# Side chains at a minibinder's interface with an endonuclease/exonuclease/phosphatase

The starting design is a 92-residue helical minibinder lying against a protein of the endonuclease/exonuclease/phosphatase family.

Target: MKTEKWYWIYIFLILGNLSYSQNLKLMSYNIRLDVASDGQNAWPVRKDFFASQIQFYEPDIMGVQEAMPNQVLDLEQMLPQYNQVGIGREGKGKGESSNIFYKNENLEVVETNTFWLSDTPDSISKGWDAACHRVCTYALFREIDSNTLFWVFNTHLDHVGIEARVKAIALILSKIDQLNTANYPVVLMGDFNLEPEDKSIIDLKKKMNDARELSVKSAFGPIGTFNNFEFDKPVTKRIDYIFISKNAKLEVKKYAVLTDSKNLRYPSDHFPVYVEIK

Starting design: EEYDPMEAYNELLATAQKLKALGATPKAINRALFDAGKKYGYEDDQLYESSNELVAEVYGGDDYDYYDYWVTRDEHDAVDPEALQALVEKAE

Structure prediction before any mutation:
């Protein structure tokens, strides 16, 4: 009895520990809203290629920015293995959203909300000198197989308001501190509309690690993330990021900016930022 | 259900080009494009983006600075609707 049962218990514990070392694939993707002014780059033309790119890379978490309600519906239909959380910035199912898509077989949402980047985060509101409403969507995820927990925050900072970007970052960090009392790993991703040399990004990196800098393998792809649909120009403006909390015992194995194209066109005017962590 | 993106783009661009030739201001053109875009079922976010991008294209040429012709939402809303309607009718 004892020796045979100890053998089975030992095997079960070993297999349990192996489950905790699975990789997690993260992606941040500004998908460019659906507008007619994009012409041959408009969402109806590029959405099938966009979805096939996601099906190929199979991120476990994809934070999107600039998703209009019709784009969220299209992605839900084309990517049935994913669920999503997020609320449009104009409320009542309207406006751009910063949704978090996640693989529903692997991950469960424990807690989620969307807040406005303003002095009144719980109400639809425009913050400071921002040109429009801005939101951050967050979720606490549980990995089903390992029962481990981590936060994801996804945002799209204002493109005009300098004060708005500074104060939005401070608000997001404050919200993380308020929510993360259990000290779980935190992923913060999105379109920051700030380059690495900006003081706000430099200061943010004092609090959270830039996944590009953490990567064990050399970063792959261009430095820039904003291609503006200009296939024939170098991409040098880096404004999309994935940050990892400093308390995380997560190893960033790979970091890439993905530059896939079809017929000399990109799936969006931003490249996705792709990260594998262990 | 789905619009034809090239037909929509060509129609809106042609409208902007005609209004510019008639001496319309960037603000007036921006408002006209905003209104014309409504037939595609777009929300305000899409209408503002579309109108500003097309105005920038018409005025900026090859080396335009995207924000040189950007019209704020307040400036957009201040356009005289009667003057705008007269310009639109001339463009047709």
């Amino acid at each position: 009895m004892k020796t045979e049962k100890w053998y089975w218990i030992y095997i079960f514990l070993i297999l349990g520990n192996l489950s905790y070392s699975q990789n997690l694939k993260l992606m941040s993707y500004n998908i460019r809203l659906d507008v007619a002014s994009d012409g041959q780059n408009a969402w109806p033309v590029r959405k099938d290629f966009f979805a096939s790119q996601i099906q190929f890379y199979e991120p476990d978490i994809m934070g999107v920015q600039e998703a209009m309600p019709n784009q969220v519906l299209d992605l839900e239909q084309m990517l049935p293995q994913y669920n999503q959380v997020g609320i449009g910035r104009e409320g009542k199912g309207k406006g751009e959203s910063s949704n978090i898509f996640y693989k529903n077989e692997n991950l469960e949402v424990v807690e989620t909300n969307t807040f406005w980047l303003s002095d009144t985060p719980d109400s639809i509101s425009k913050g400071w000198d921002a040109a429009c409403h801005r939101v951050c969507t967050y979720a606490l995820f549980r990995e089903i197989d390992s029962n481990t927990l981590f936060w994801v925050f996804n945002t799209h900072l204002d493109h005009v308001g300098i004060e708005a970007r500074v104060k939005a970052i401070a608000l997001i960090l404050s919200k993380i501190d308020q929510l993360n009392t259990a000290n779980y790993p935190v992923v913060l991703m999105g379109d920051f509309n700030l380059e690495p040399e900006d003081k706000s990004i430099i200061d943010l990196k004092k609090k959270m690690n830039d996944a590009r800098e953490l990567s064990v393998k050399s970063a792959f792809g261009p430095i820039g993330t904003f291609n503006n649909f200009e296939f024939d120009k170098p991409v040098t403006k880096r404004i999309d990021y994935i940050f990892i909390s400093k308390n995380a015992k997560l190893e960033v194995k790979k970091y890439a900016v993905l530059t896939d194209s079809k017929n000399l066109r990109y799936p969006s005017d931003h490249f996705p930022v792709y990260v594998e962590i262990k | 259900e789905e619009y034809d993106p090239m037909e929509a783009y060509n129609e809106l661009l042609a409208t902007a080009q005609k209004l510019k030739a008639l001496g319309a201001t960037p603000k007036a053109i921006n408002r006209a494009l905003f209104d014309a875009g409504k037939k595609y079922g777009y929300e305000d976010d899409q209408l503002y983006e579309s109108s500003n991008e097309l105005v920038a294209e018409v005025y900026g040429g090859d080396d335009y600075d995207y924000y040189d012709y950007w019209v704020t939402r307040d400036e957009h809303d201040a356009v005289d609707p009667e003057a705008l309607q007269a310009l639109v009718e001339k463009a047709e």

The structures are models, and every effect on binding described here comes from a calculation rather than an experiment.

The binder sits mainly over the target's stretch from Arg32 to Pro44. Its first helix lays Pro5, Met6 and Tyr9 along one side, and its loop residue Tyr42 covers the target's Asp34 to Ala36. From the binder's third helix, Asp45 forms a salt bridge with target Arg89, while Glu49 and Glu53 pair with target Arg32. Each mutant is compared with the reference, the best design up to that point.

## The third helix

Binder Leu54 rests against target Ser37, and the first mutant is Leu54Asn. Predicted binding is far weaker, and the model cannot place the binder with confidence. So modest a contact hardly explains this. Asparagine is polar and a poor helix former, so it may unsettle the binder's own packing as well.

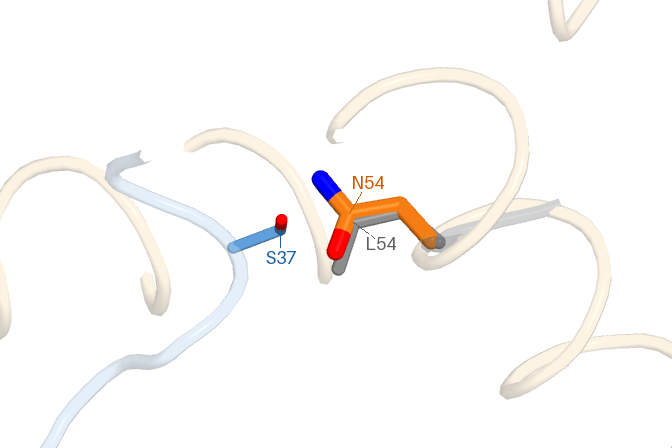
Leu54Asn, laid onto the earlier design's pose, beside target Ser37, with the old side chain gray, the new one orange and target residues blue. Here and below, any dashes link polar atoms that lie close in one sampled model; the description keeps to bonds found in a majority of the models.

Gln46Tyr replaces a binder glutamine that hydrogen-bonds to the backbone of target Asp34 and lies against Val35 and Met68. The substitution is predicted to be strongly deleterious. No reliable binding mode emerges, perhaps because a bulky ring cannot reproduce the amide's hydrogen bond in the space available.

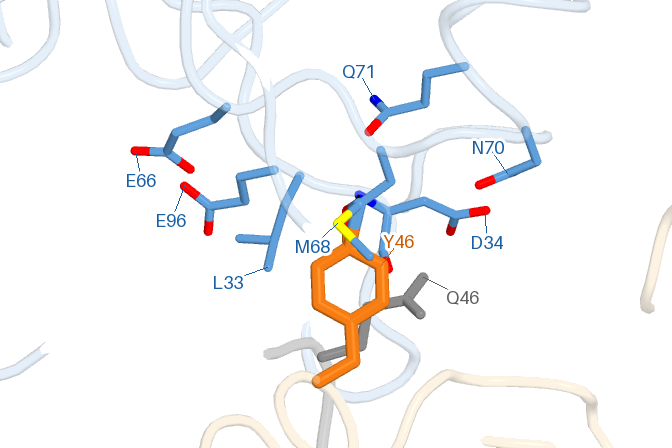
Gln46Tyr among target residues including Leu33, Asp34, Met68 and Asn70.

## The N-terminus and the binder's loops

Near the binder's N-terminus, Glu2 only grazes target Pro44 and Lys47. Shortening it, in Glu2Asp, is predicted to be neutral, and the reference stands. The aspartate finds no lasting partner, and binder Tyr42 slips off target Asp34. The glutamate probably had little to lose.

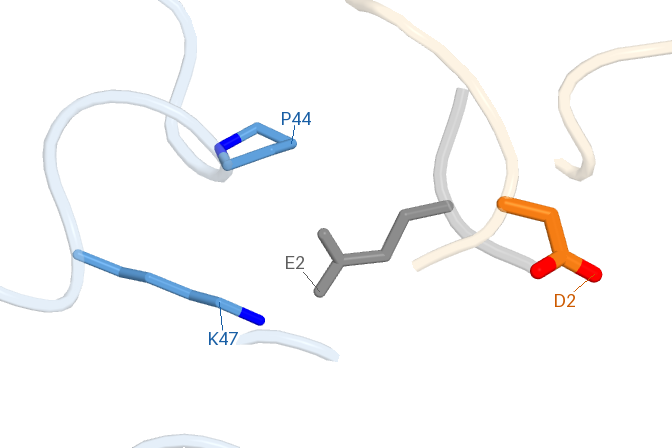
Glu2Asp near target Pro44 and Lys47.

Tyr67Arg changes a binder loop residue that leans on target His159. The mutant ranks about level with the reference and is not kept. Arginine just brushes the histidine, while binder Tyr42 loses touch with target Asp34 and Val35. The ring's contact with His159 seems to be worth little.

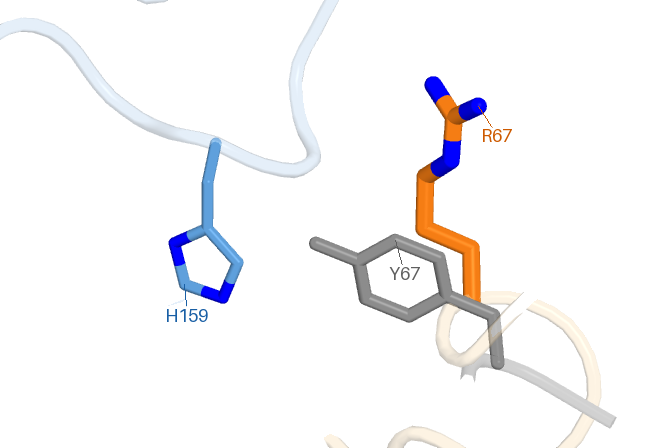
Tyr67Arg beside target His159.

Binder Tyr3 hydrogen-bonds to target Asp34, and Tyr3Phe removes its hydroxyl. Predicted binding is essentially unchanged, so the tyrosine stays. Phenylalanine makes no persistent contact, and the binder's Pro5 and Tyr42 come away from target Pro44 and Asp34, respectively. The hydrogen bond looks dispensable, as such bonds often are when water can stand in.

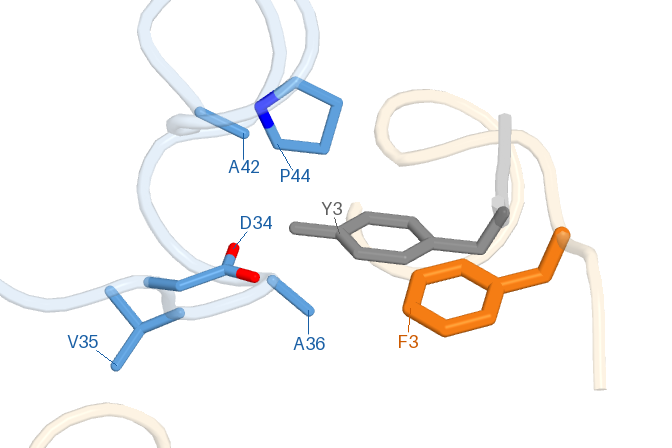
Tyr3Phe with target Asp34, Ala36 and Pro44.

Tyr42Asp alters the binder residue that covers target Asp34, Val35 and Ala36 and hydrogen-bonds to the Ala36 backbone. This mutant ranks far worse, and its position on the target becomes uncertain. Aspartate takes away a broad aromatic surface and would bring a negative charge near Asp34, and either could be responsible.

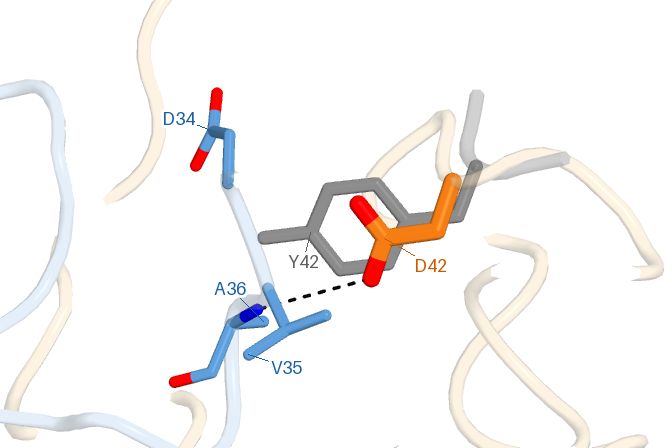
Tyr42Asp with target Asp34, Val35 and Ala36.

## The face over target Val35

Back on the third helix, binder Ser50 is in marginal contact with target Val35 and Ser37. Ser50Val makes no appreciable difference to predicted binding and is set aside. Valine is just as loosely engaged. Elsewhere, binder Trp70 gains a hydrogen bond to target His159 and contact with Val160, and binder Thr72 reaches target Ala131. Meanwhile the binder's Pro5, Tyr9 and Tyr42 lose contact with target Pro44, Gly39 and Asp34, respectively, so gains and losses may cancel.

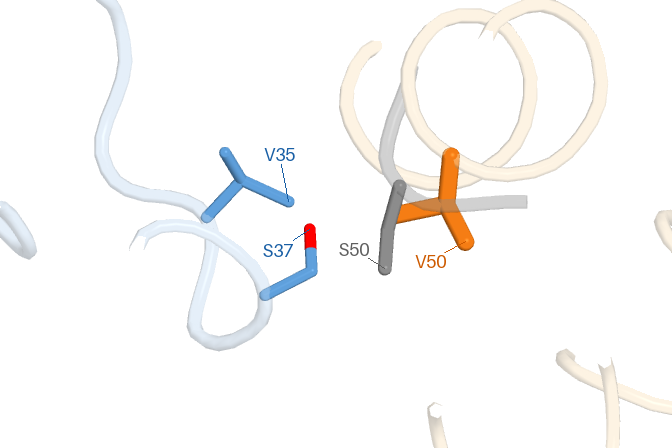
Ser50Val next to target Val35 and Ser37.

Gln46Leu returns to the binder glutamine that bonds to the target's Asp34 backbone and touches Val35 and Met68. Predicted binding is much weaker, with no trustworthy placement of the binder. Leucine is close to glutamine in size and ought to suit valine and methionine neighbors, so bulk alone is an unlikely explanation. Both leucine and tyrosine lack the amide, which suggests that the backbone hydrogen bond is what matters.

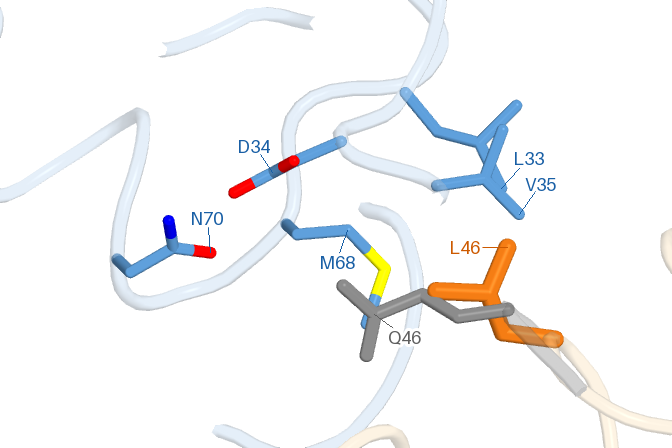
Gln46Leu with target Leu33, Asp34, Val35, Met68 and Asn70.

## Around target Pro44

Glu2Tyr puts an aromatic ring where the binder's glutamate skims target Pro44 and Lys47. The substitution is predicted to be beneficial, and the mutant becomes the reference. Tyrosine settles against target Trp43, Pro44, Lys47 and Asp74 and hydrogen-bonds to Asn70 and Asp74, although binder Tyr42 loses its contact with target Asp34. The site seems to suit a ring with a polar tip: proline and the aliphatic part of lysine offer nonpolar surface, with hydrogen-bond partners close by.

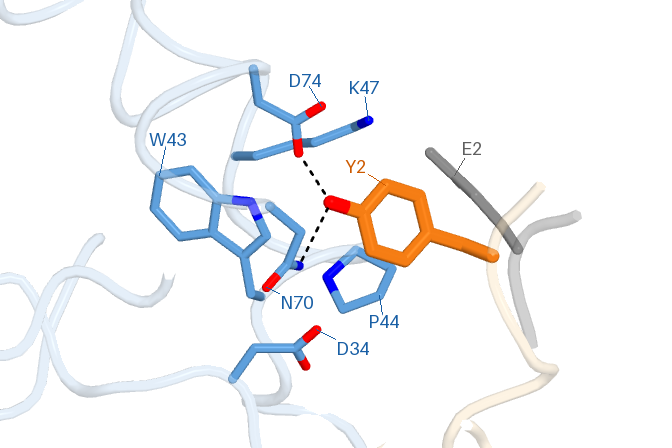
Glu2Tyr with target Trp43, Pro44, Lys47, Asn70 and Asp74.

In this reference, binder Pro5 nestles against target Ala42, Pro44 and Val45. Pro5Ser ranks worse and is dropped. Serine makes only glancing contact with target Ala36, Gly39 and Ala42, and binder Tyr2 loses its hydrogen bonds to target Asn70 and Asp74, along with its packing against Asp74. Proline probably both fills a nonpolar patch and stiffens the start of the helix, holding the tyrosine in place.

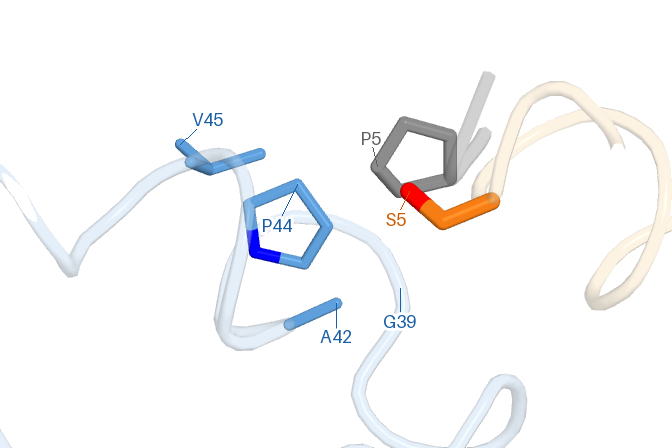
Pro5Ser near target Gly39, Ala42, Pro44 and Val45.

Tyr2Leu exchanges the binder ring that lies on target Trp43, Pro44 and Lys47 and bonds to Asn70 and Asp74. Predicted binding is weaker, and tyrosine is retained. Leucine keeps no stable hold on the target. Hydrophobicity alone is apparently not enough, though this mutant cannot separate the ring's contribution from the hydroxyl's.

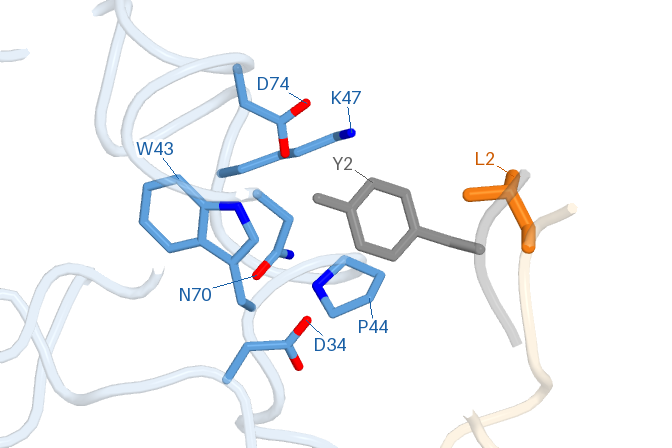
Tyr2Leu with target Trp43, Pro44, Lys47, Asn70 and Asp74.

## Target His159 and the Arg32 to Asp38 segment

Tyr67His offers a smaller ring in place of the binder tyrosine resting on target His159. The predicted effect is neutral, leaving the reference as it is. The new histidine has no consistent contact with the target, which again suggests that little depends on this position.

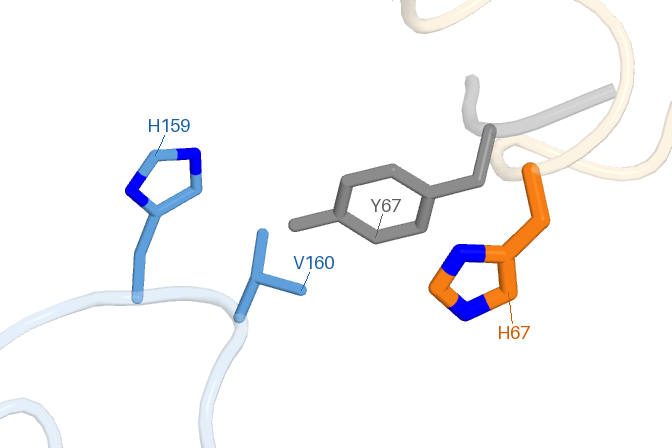
Tyr67His near target His159 and Val160.

In the reference, binder Glu53 forms a salt bridge with target Arg32 and a hydrogen bond with Ser37, while lying near the like-charged Asp38. With Glu53Asp, predicted binding is stronger, and this mutant takes over as the reference. Aspartate keeps both interactions and now also fits against Ser37, and binder Tyr42 regains target Asp34. Target Asp38 is still close, so relief of repulsion is not an evident cause. More likely, the shorter side chain reaches the same partners with a snugger fit and less flexibility to give up.

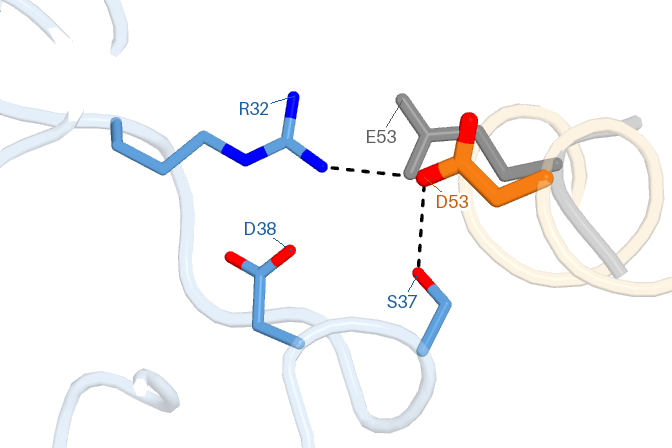
Glu53Asp with target Arg32, Ser37 and Asp38.

Binder Tyr67 now makes only faint contact with target His159. Tyr67Met ranks about the same as the reference and is not carried forward. Methionine finds no regular partner on the target. With charged, aromatic and flexible nonpolar replacements all tolerated, this position appears peripheral.

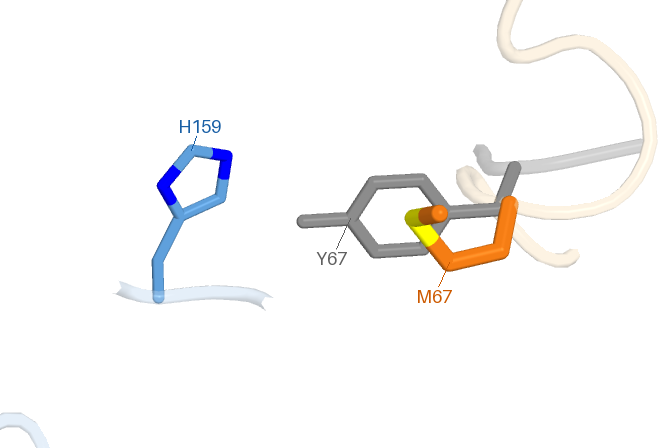
Tyr67Met beside target His159.

Tyr42Phe removes the hydroxyl from the binder residue that spans target Asp34 to Ala36 and hydrogen-bonds to the Ala36 backbone. It ranks better and becomes the reference. Phenylalanine touches only Ala36, without the hydrogen bond. Binder Tyr3 gains contact with target Ala36 and binder Trp70 with target Ala131, while binder Gln46 loses target Val35. These shifts do not clearly explain the gain. Taken with the aspartate mutant, the result suggests that the ring is the useful part, and the hydroxyl may cost more to bury than its bond repays.

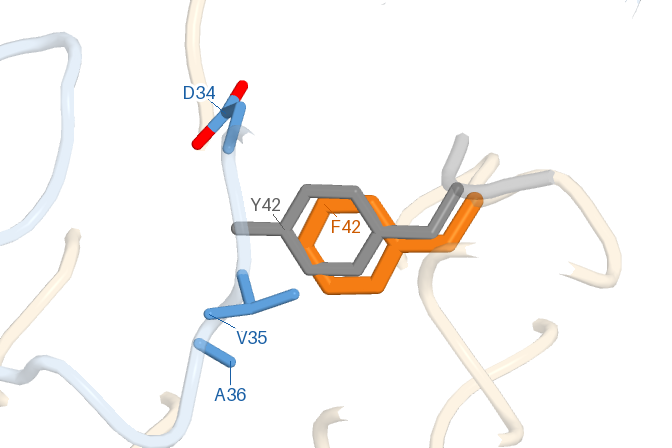
Tyr42Phe with target Asp34, Val35 and Ala36.

## The whole interface

The best design carries Glu2Tyr, Glu53Asp and Tyr42Phe. It ranks far better than the start, and its interface is predicted with confidence.

Final design: EYYDPMEAYNELLATAQKLKALGATPKAINRALFDAGKKYGFEDDQLYESSNDLVAEVYGGDDYDYYDYWVTRDEHDAVDPEALQALVEKAE

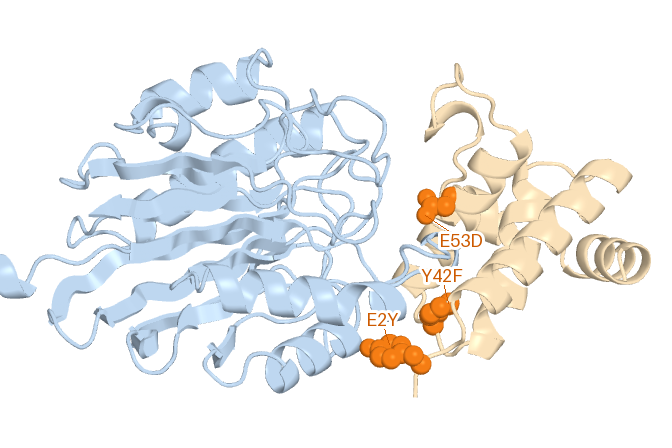
The final complex, with the target pale blue, the binder pale orange and the side chains that differ from the start as orange spheres.

The predictions favor a binder that holds the target's Arg32 to Lys47 stretch with a few well-matched side chains. At binder position 2 they favor tyrosine, whose ring lies by target Trp43, Pro44 and Lys47 and whose hydroxyl can reach Asn70 and Asp74. Proline at position 5 suits the neighboring nonpolar patch. Position 42 does best with a plain aromatic ring over target Ala36, position 46 with glutamine bonded to the target's Asp34 backbone, and position 53 with a short acid meeting target Arg32 and Ser37. Leucine is preferred at position 54, possibly for the binder's own fold. The salt bridges made by binder Asp45 and Glu49 persist, but their worth is untested.

Binder positions 3, 50 and 67 are indifferent to the substitutions tried. The predictions argue most strongly against aspartate at position 42, leucine or tyrosine at 46 and asparagine at 54, and less strongly against serine at 5 or trading the tyrosine at 2 for leucine.